Nanobody mutations against a Sutterellaceae phage tail assembly protein

The starting design is a 123-residue nanobody that lays its CDR loops against a largely helical face of a phage tail assembly protein from Sutterellaceae. Structures and outcomes here are all computed, so every statement about binding is a prediction with no measurement behind it.

Target sequence, possibly one domain of the protein: MASYVLKTPITVSGNRIEKVDLREPTFNEICDLGLPGDQTEPDGKLKLLRKYLVVCSGLPEEAVGALGIRDAMALIGKVSDFFTSTD

Starting nanobody: QVQLQESGGGLVQAGGSLRLTCALSERILGFRELGWFRQPPGKEREFVASLEVFTGFAHYTDSVKGRFTISRDNAENTLYLQMNSLKTEDTAVYYCAARRGRGPRTASGFDYWGQGTQVTVSS

Numbering is sequential along each chain rather than by an antibody scheme. In CDR2, F54 sits among target P36, L49, Y52, V79, S80 and F83, T55 and F57 rest against target L49, and the G56 backbone hydrogen-bonds to target K45. R32 in CDR1 and R102 in CDR3 each form a salt bridge with target D81. L29 touches target L35, G30 and R100 hydrogen-bond to target S85, and framework residues R72 and N74 engage target D38. Each trial mutates the running best and is compared with it.

Trial 1, R32→K in CDR1, is predicted to be neutral. The arginine hydrogen-bonds to the backbone of target G77 as well as pairing with D81. Lysine keeps the charge with a shorter reach, but the variant cannot be placed reliably, so whether it keeps those contacts is unclear. The starting design remains the running best.

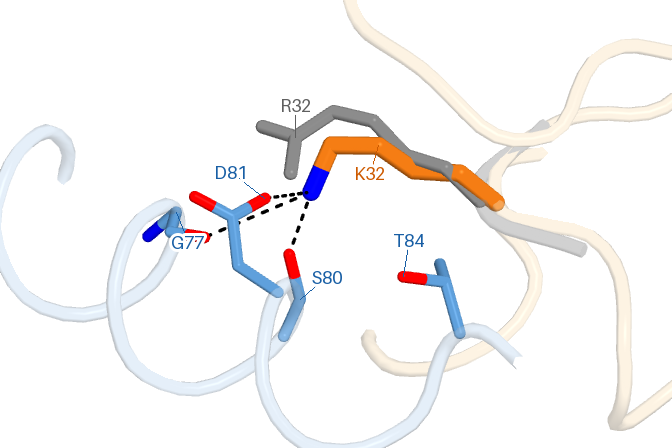
R32→K near target G77, S80, D81 and T84, with the old side chain gray, the new one orange and target residues blue. Throughout, dashed lines are the polar contacts of just the one model drawn; the description keeps to bonds found in a majority of the models.

Trial 2 makes G56→P in CDR2, and predicted binding is weaker. Proline restricts the backbone and has no amide hydrogen, which could disturb the loop where it bonds to target K45. The variant's position is too uncertain to confirm this, and it is dropped.

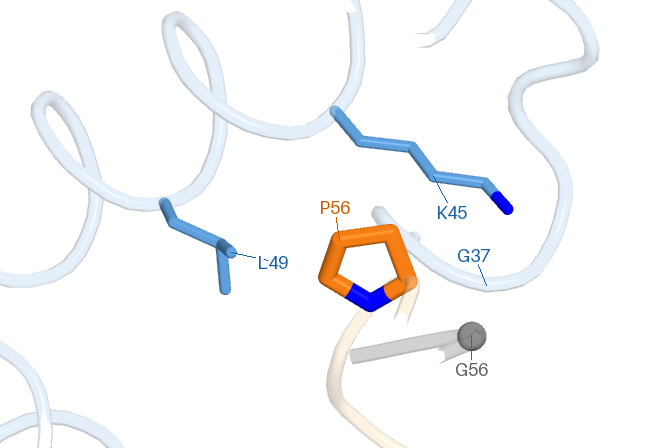
G56→P laid onto the earlier design's pose, near target G37, K45 and L49.

In trial 3, V53→W in CDR2 is predicted to improve binding. Valine only grazes target G37, whereas the large indole reaches target L35 and F83. That hydrophobic packing apparently outweighs what is lost: L29 leaves target L35, R32 loses its bond to target G77, and R100 no longer lies against target S85. W53 joins the running best.

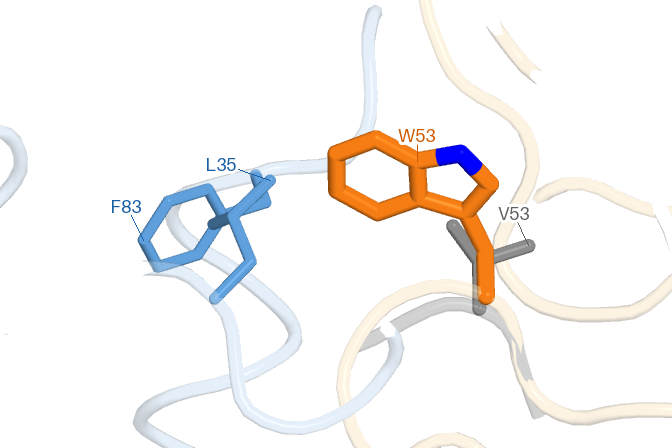
V53→W beside target L35 and F83.

Trial 4, T55→A in CDR2, leaves predicted binding about the same. Both side chains touch target L49, suggesting that a methyl group is enough here and the hydroxyl adds little. The mutation is not kept.

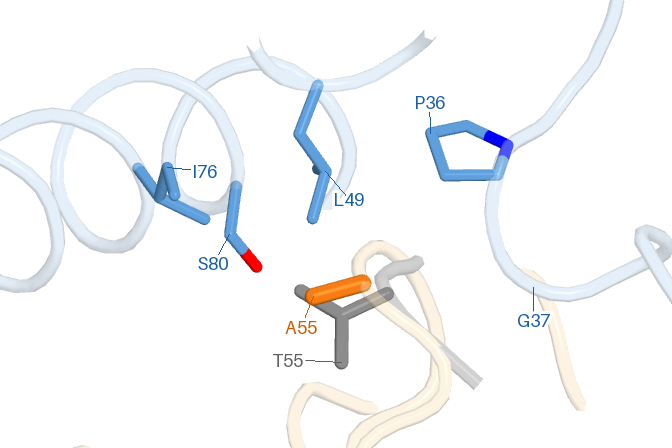
T55→A with target P36, G37, L49, I76 and S80.

Trial 5 repeats R32→K, now with W53 present, and is predicted to be deleterious. Arginine's salt bridge to target D81 gives way to a model with no dependable docking position. The contrast with trial 1 suggests that position 32 is sensitive to what sits at 53. R32 stays.

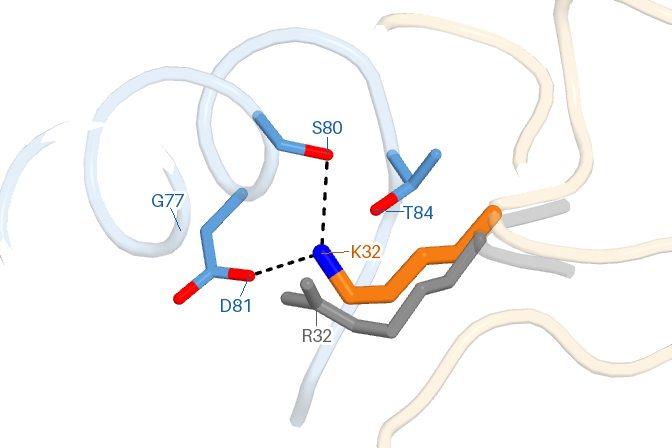
R32→K with target G77, S80, D81 and T84.

For trial 6, G101→R in CDR3, the prediction is essentially unchanged. Neither residue makes a consistent contact with the target, so the added charge appears to have no partner. It is not carried forward.

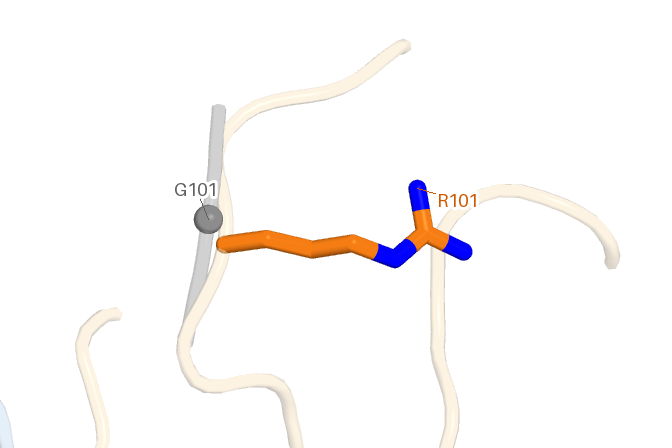
G101→R, with no target residue close enough to be drawn.

Trial 7 combines R32→K + G56→D and is expected to be a much weaker binder. The mutations alter the residues that hold target D81 and K45, and no trustworthy arrangement emerges. K32 alone is already unfavorable in this background, and the pair does not show what the aspartate would do by itself. Both are discarded.

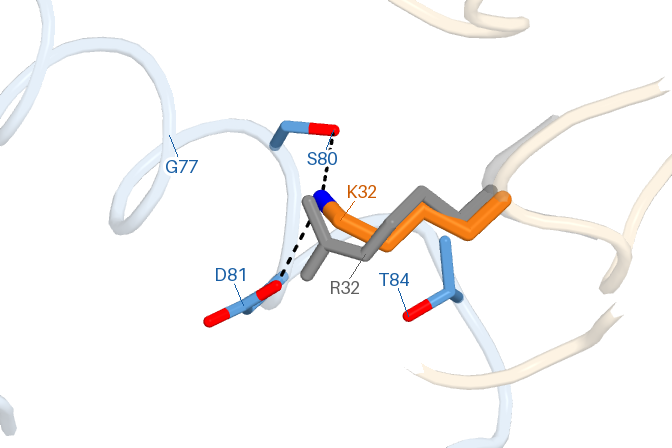
The R32→K site in trial 7, near target G77, S80, D81 and T84.

With R32→K + W53→A + T55→A in trial 8, predicted binding is stronger. K32 now forms the salt bridge to target D81, hydrogen-bonds to target S80 and the G77 backbone, and lies against target T84. A53 gives up the tryptophan's contacts, but L29 returns to target L35, while A55 still touches target L49. F57 also reaches target K45, and Y112 in CDR3 bonds to target D87.

Removing the bulky ring may let CDR1 settle so that lysine can use this polar site, though no single mutation can be credited. All three enter the running best.

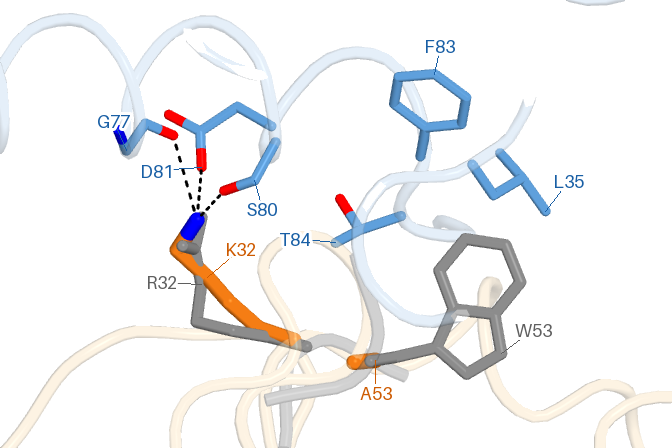
R32→K and W53→A with target L35, G77, S80, D81, F83 and T84.

Trial 9, L29→I + F57→N + Y112→F, is predicted to impair binding greatly. It reshapes the side chain on target L35, replaces the ring against target K45, L49 and M73 with a small polar group, and deletes the hydroxyl that could bond to target D87. Any of these might matter, and the variant's placement is too doubtful to separate them. None is kept.

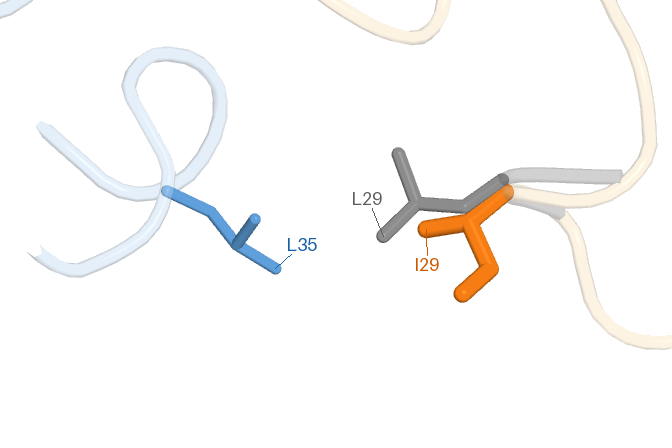
L29→I laid onto the earlier design's pose, beside target L35.

Trial 10, A55→V, is inferior by the score. Valine still touches target L49 and adds a backbone bond to K45, but F54 and F57 both lose target L49, and G56 loses its own bond to target K45. The valine seems to displace its neighbors. Size alone is an incomplete explanation, since the similarly shaped threonine matches alanine in the background of trial 4. A55 stays.

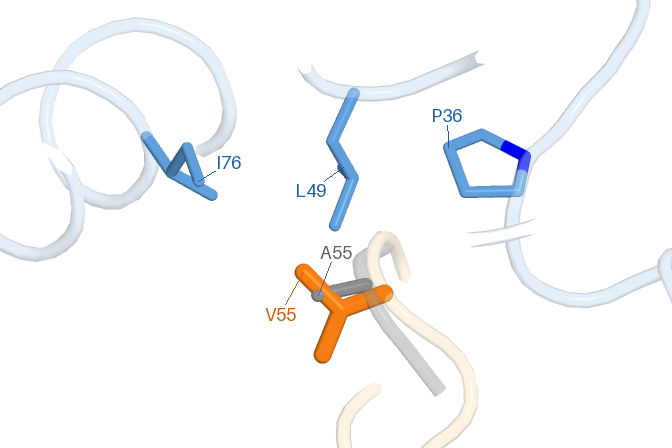
A55→V near target P36, L49 and I76.

In trial 11, G30→L + R100→H makes predicted binding far weaker. G30 pairs backbone to backbone with target S85, and R100 lies along target S85 and D87, forming a salt bridge with the latter. Leucine could crowd that close approach, and histidine is shorter and mostly uncharged. With the variant's binding mode unresolved, these remain guesses, and both mutations are dropped.

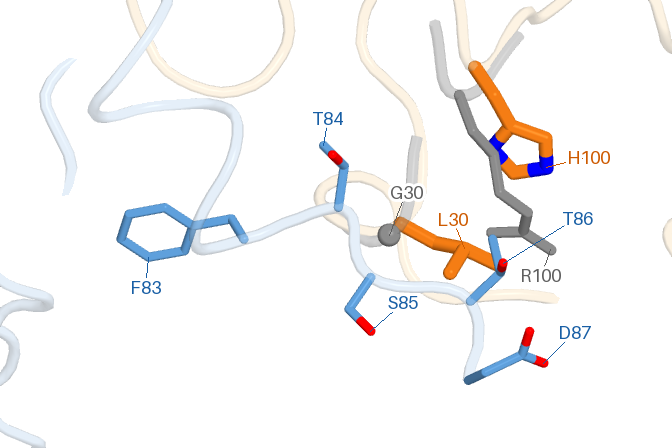
G30→L and R100→H beside target F83, T84, S85, T86 and D87.

Trial 12 pairs F57→L + R102→Y and is predicted to be strongly deleterious. Leucine only brushes target M73, where phenylalanine covers K45, L49 and M73. Tyrosine keeps the bond to the target G77 backbone but cannot form the salt bridge with D81, and R100 and Y112 lose their polar links to target D87. Both the hydrophobic and polar parts of the interface thin out, so the cause cannot be assigned. The running best is unchanged.

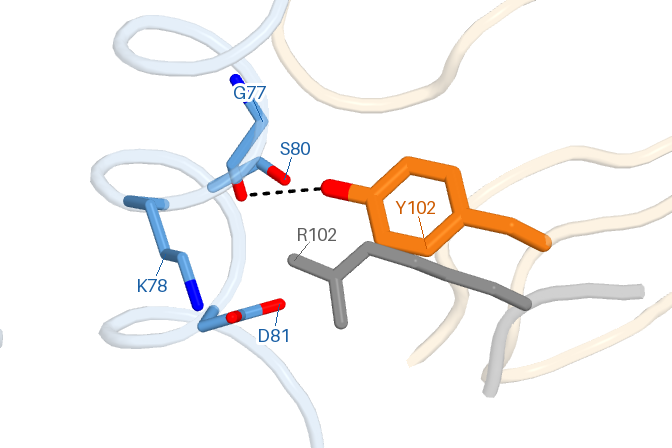
R102→Y near target G77, K78, S80 and D81.

Trial 13, G56→D alone, is predicted to be beneficial. Aspartate keeps the backbone bond to target K45, adds a salt bridge with it, and nestles against target G37 and K45. F57 gains target L46. The new charge pair probably outweighs the costs: K32 leaves target T84, F54 and R72 lose contacts with target G37, and E26 comes near the like charge of target D87. D56 is carried forward, so its presence in the poor variant of trial 7 is a weak guide to its effect here.

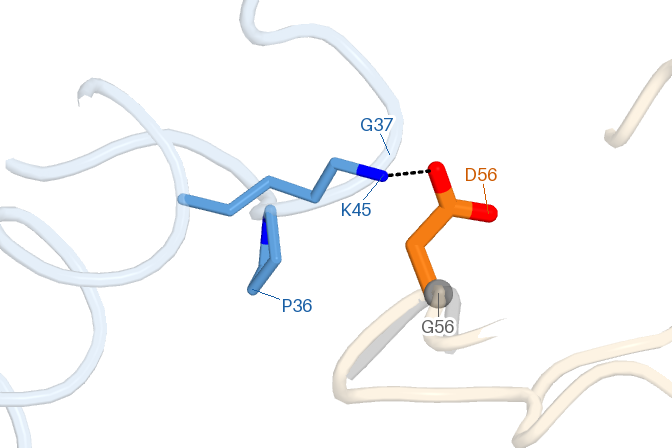
G56→D beside target P36, G37 and K45.

Trial 14, F31→G + F57→L, gives a much weaker predicted binder. F31 hardly touches target T84, but its ring may support CDR1, which glycine would loosen. F57 rests on target L46 and L49, and leucine offers less surface. The model does not settle on a convincing complex, leaving both explanations open. Neither mutation is retained.

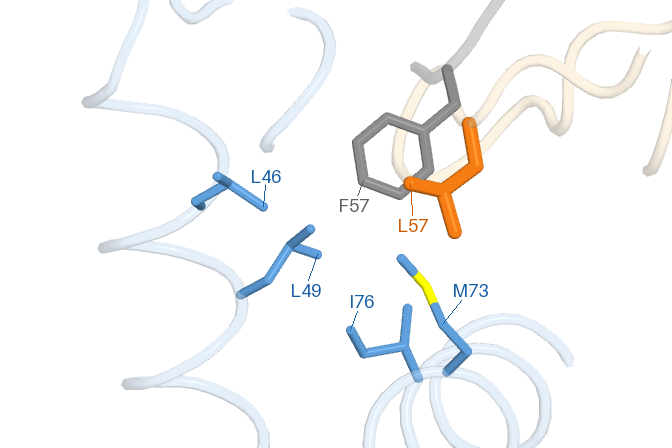
F57→L near target L46, L49, M73 and I76.

For F54→S + F57→W + R102→Q in trial 15, predicted binding falls sharply. Serine removes the ring buried among target P36, L49, Y52, V79 and F83, tryptophan enlarges the side chain on target L46 and L49, and glutamine removes a charge paired with target D81. Emptying the F54 site is a plausible cause, but it is not isolated and the variant has no reliable placement. All are discarded.

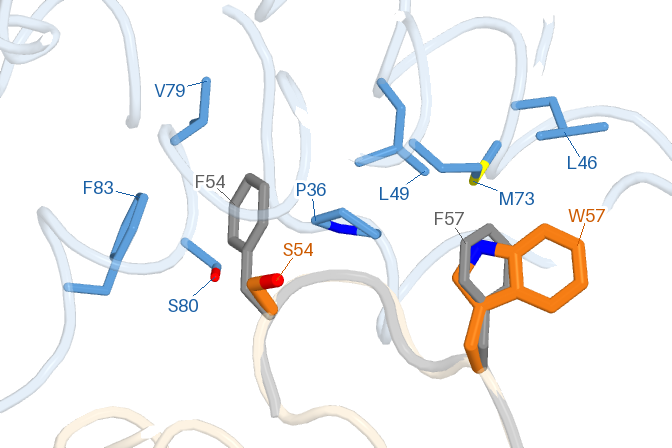
F57→W and F54→S laid onto the earlier design's pose, with target P36, L46, L49, M73, V79, S80 and F83.

Trial 16, A58→T + R102→E, is superior by the score. Position 58 in CDR2 makes no lasting target contact before or after. E102 makes none either, giving up arginine's links to target G77 and D81 but also its proximity to the positive target K78. K32 regains target T84. Relief of charge repulsion may help, although the contacts do not fully explain the gain and neither mutation is tested alone. Both join the running best.

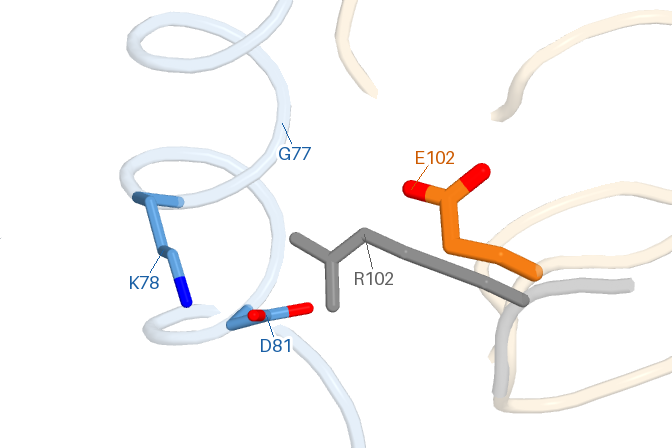
R102→E near target G77, K78 and D81.

Trial 17, G30→R + A55→T + D56→G, is predicted to impair binding severely. R30 touches target T86 in place of glycine's backbone bond with S85, and G56 loses the salt bridge to target K45. T55 keeps target L49 and adds a backbone bond to K45, and F54 recovers its bond to target G37. However, R27 loses its bond to target F83, F57 leaves target L46, and R100 no longer lies against target S85. Undoing D56 likely contributes, given trial 13, but the others may too. The variant is not kept.

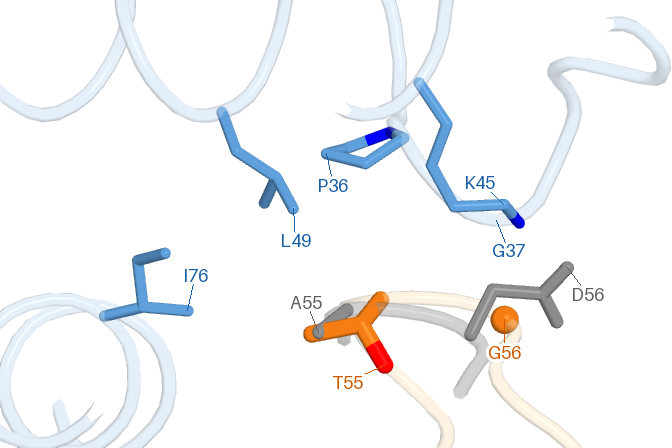
A55→T and D56→G with target P36, G37, K45, L49 and I76.

The overall best is the design from trial 16, carrying R32→K + V53→A + T55→A + G56→D + A58→T + R102→E. Its interface is modelled with confidence, and it is expected to be a far stronger binder than the start.

Final sequence: QVQLQESGGGLVQAGGSLRLTCALSERILGFKELGWFRQPPGKEREFVASLEAFADFTHYTDSVKGRFTISRDNAENTLYLQMNSLKTEDTAVYYCAARRGEGPRTASGFDYWGQGTQVTVSS

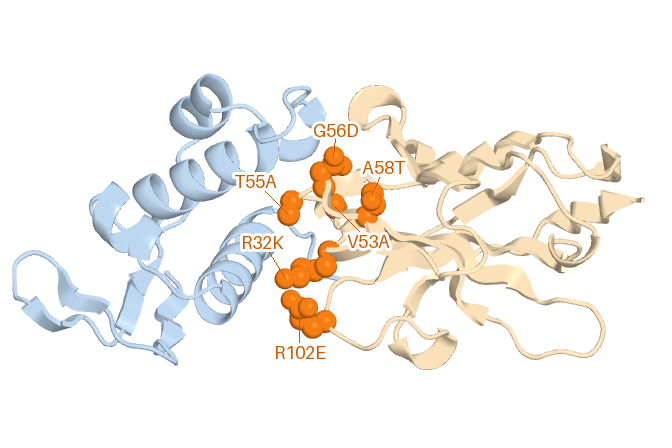
The whole final complex, with the target pale blue, the nanobody pale orange and side chains that differ from the start as orange spheres.

The predictions favor a binder with an aromatic core in CDR2: F54 among target P36, L49, Y52, V79, S80 and F83, and F57 across target L46, L49 and M73. Every variant replacing either ring fares much worse, though always with other mutations present. Beside them, the predictions favor alanine over valine at 55 and an acidic side chain at 56 facing target K45, with proline there best avoided.

On the polar side, they favor a positive residue at 32 for target D81. Lysine suits the design with alanine at 53, but is best not combined with tryptophan there. The best design also keeps L29 on target L35, glycine at 30 against the target S85 backbone, and R100 and Y112 on target D87, and the combinations that change these are all disfavored. A second positive charge near target D81, at 102, appears dispensable, and adding one at 101, away from the target, brings no predicted gain.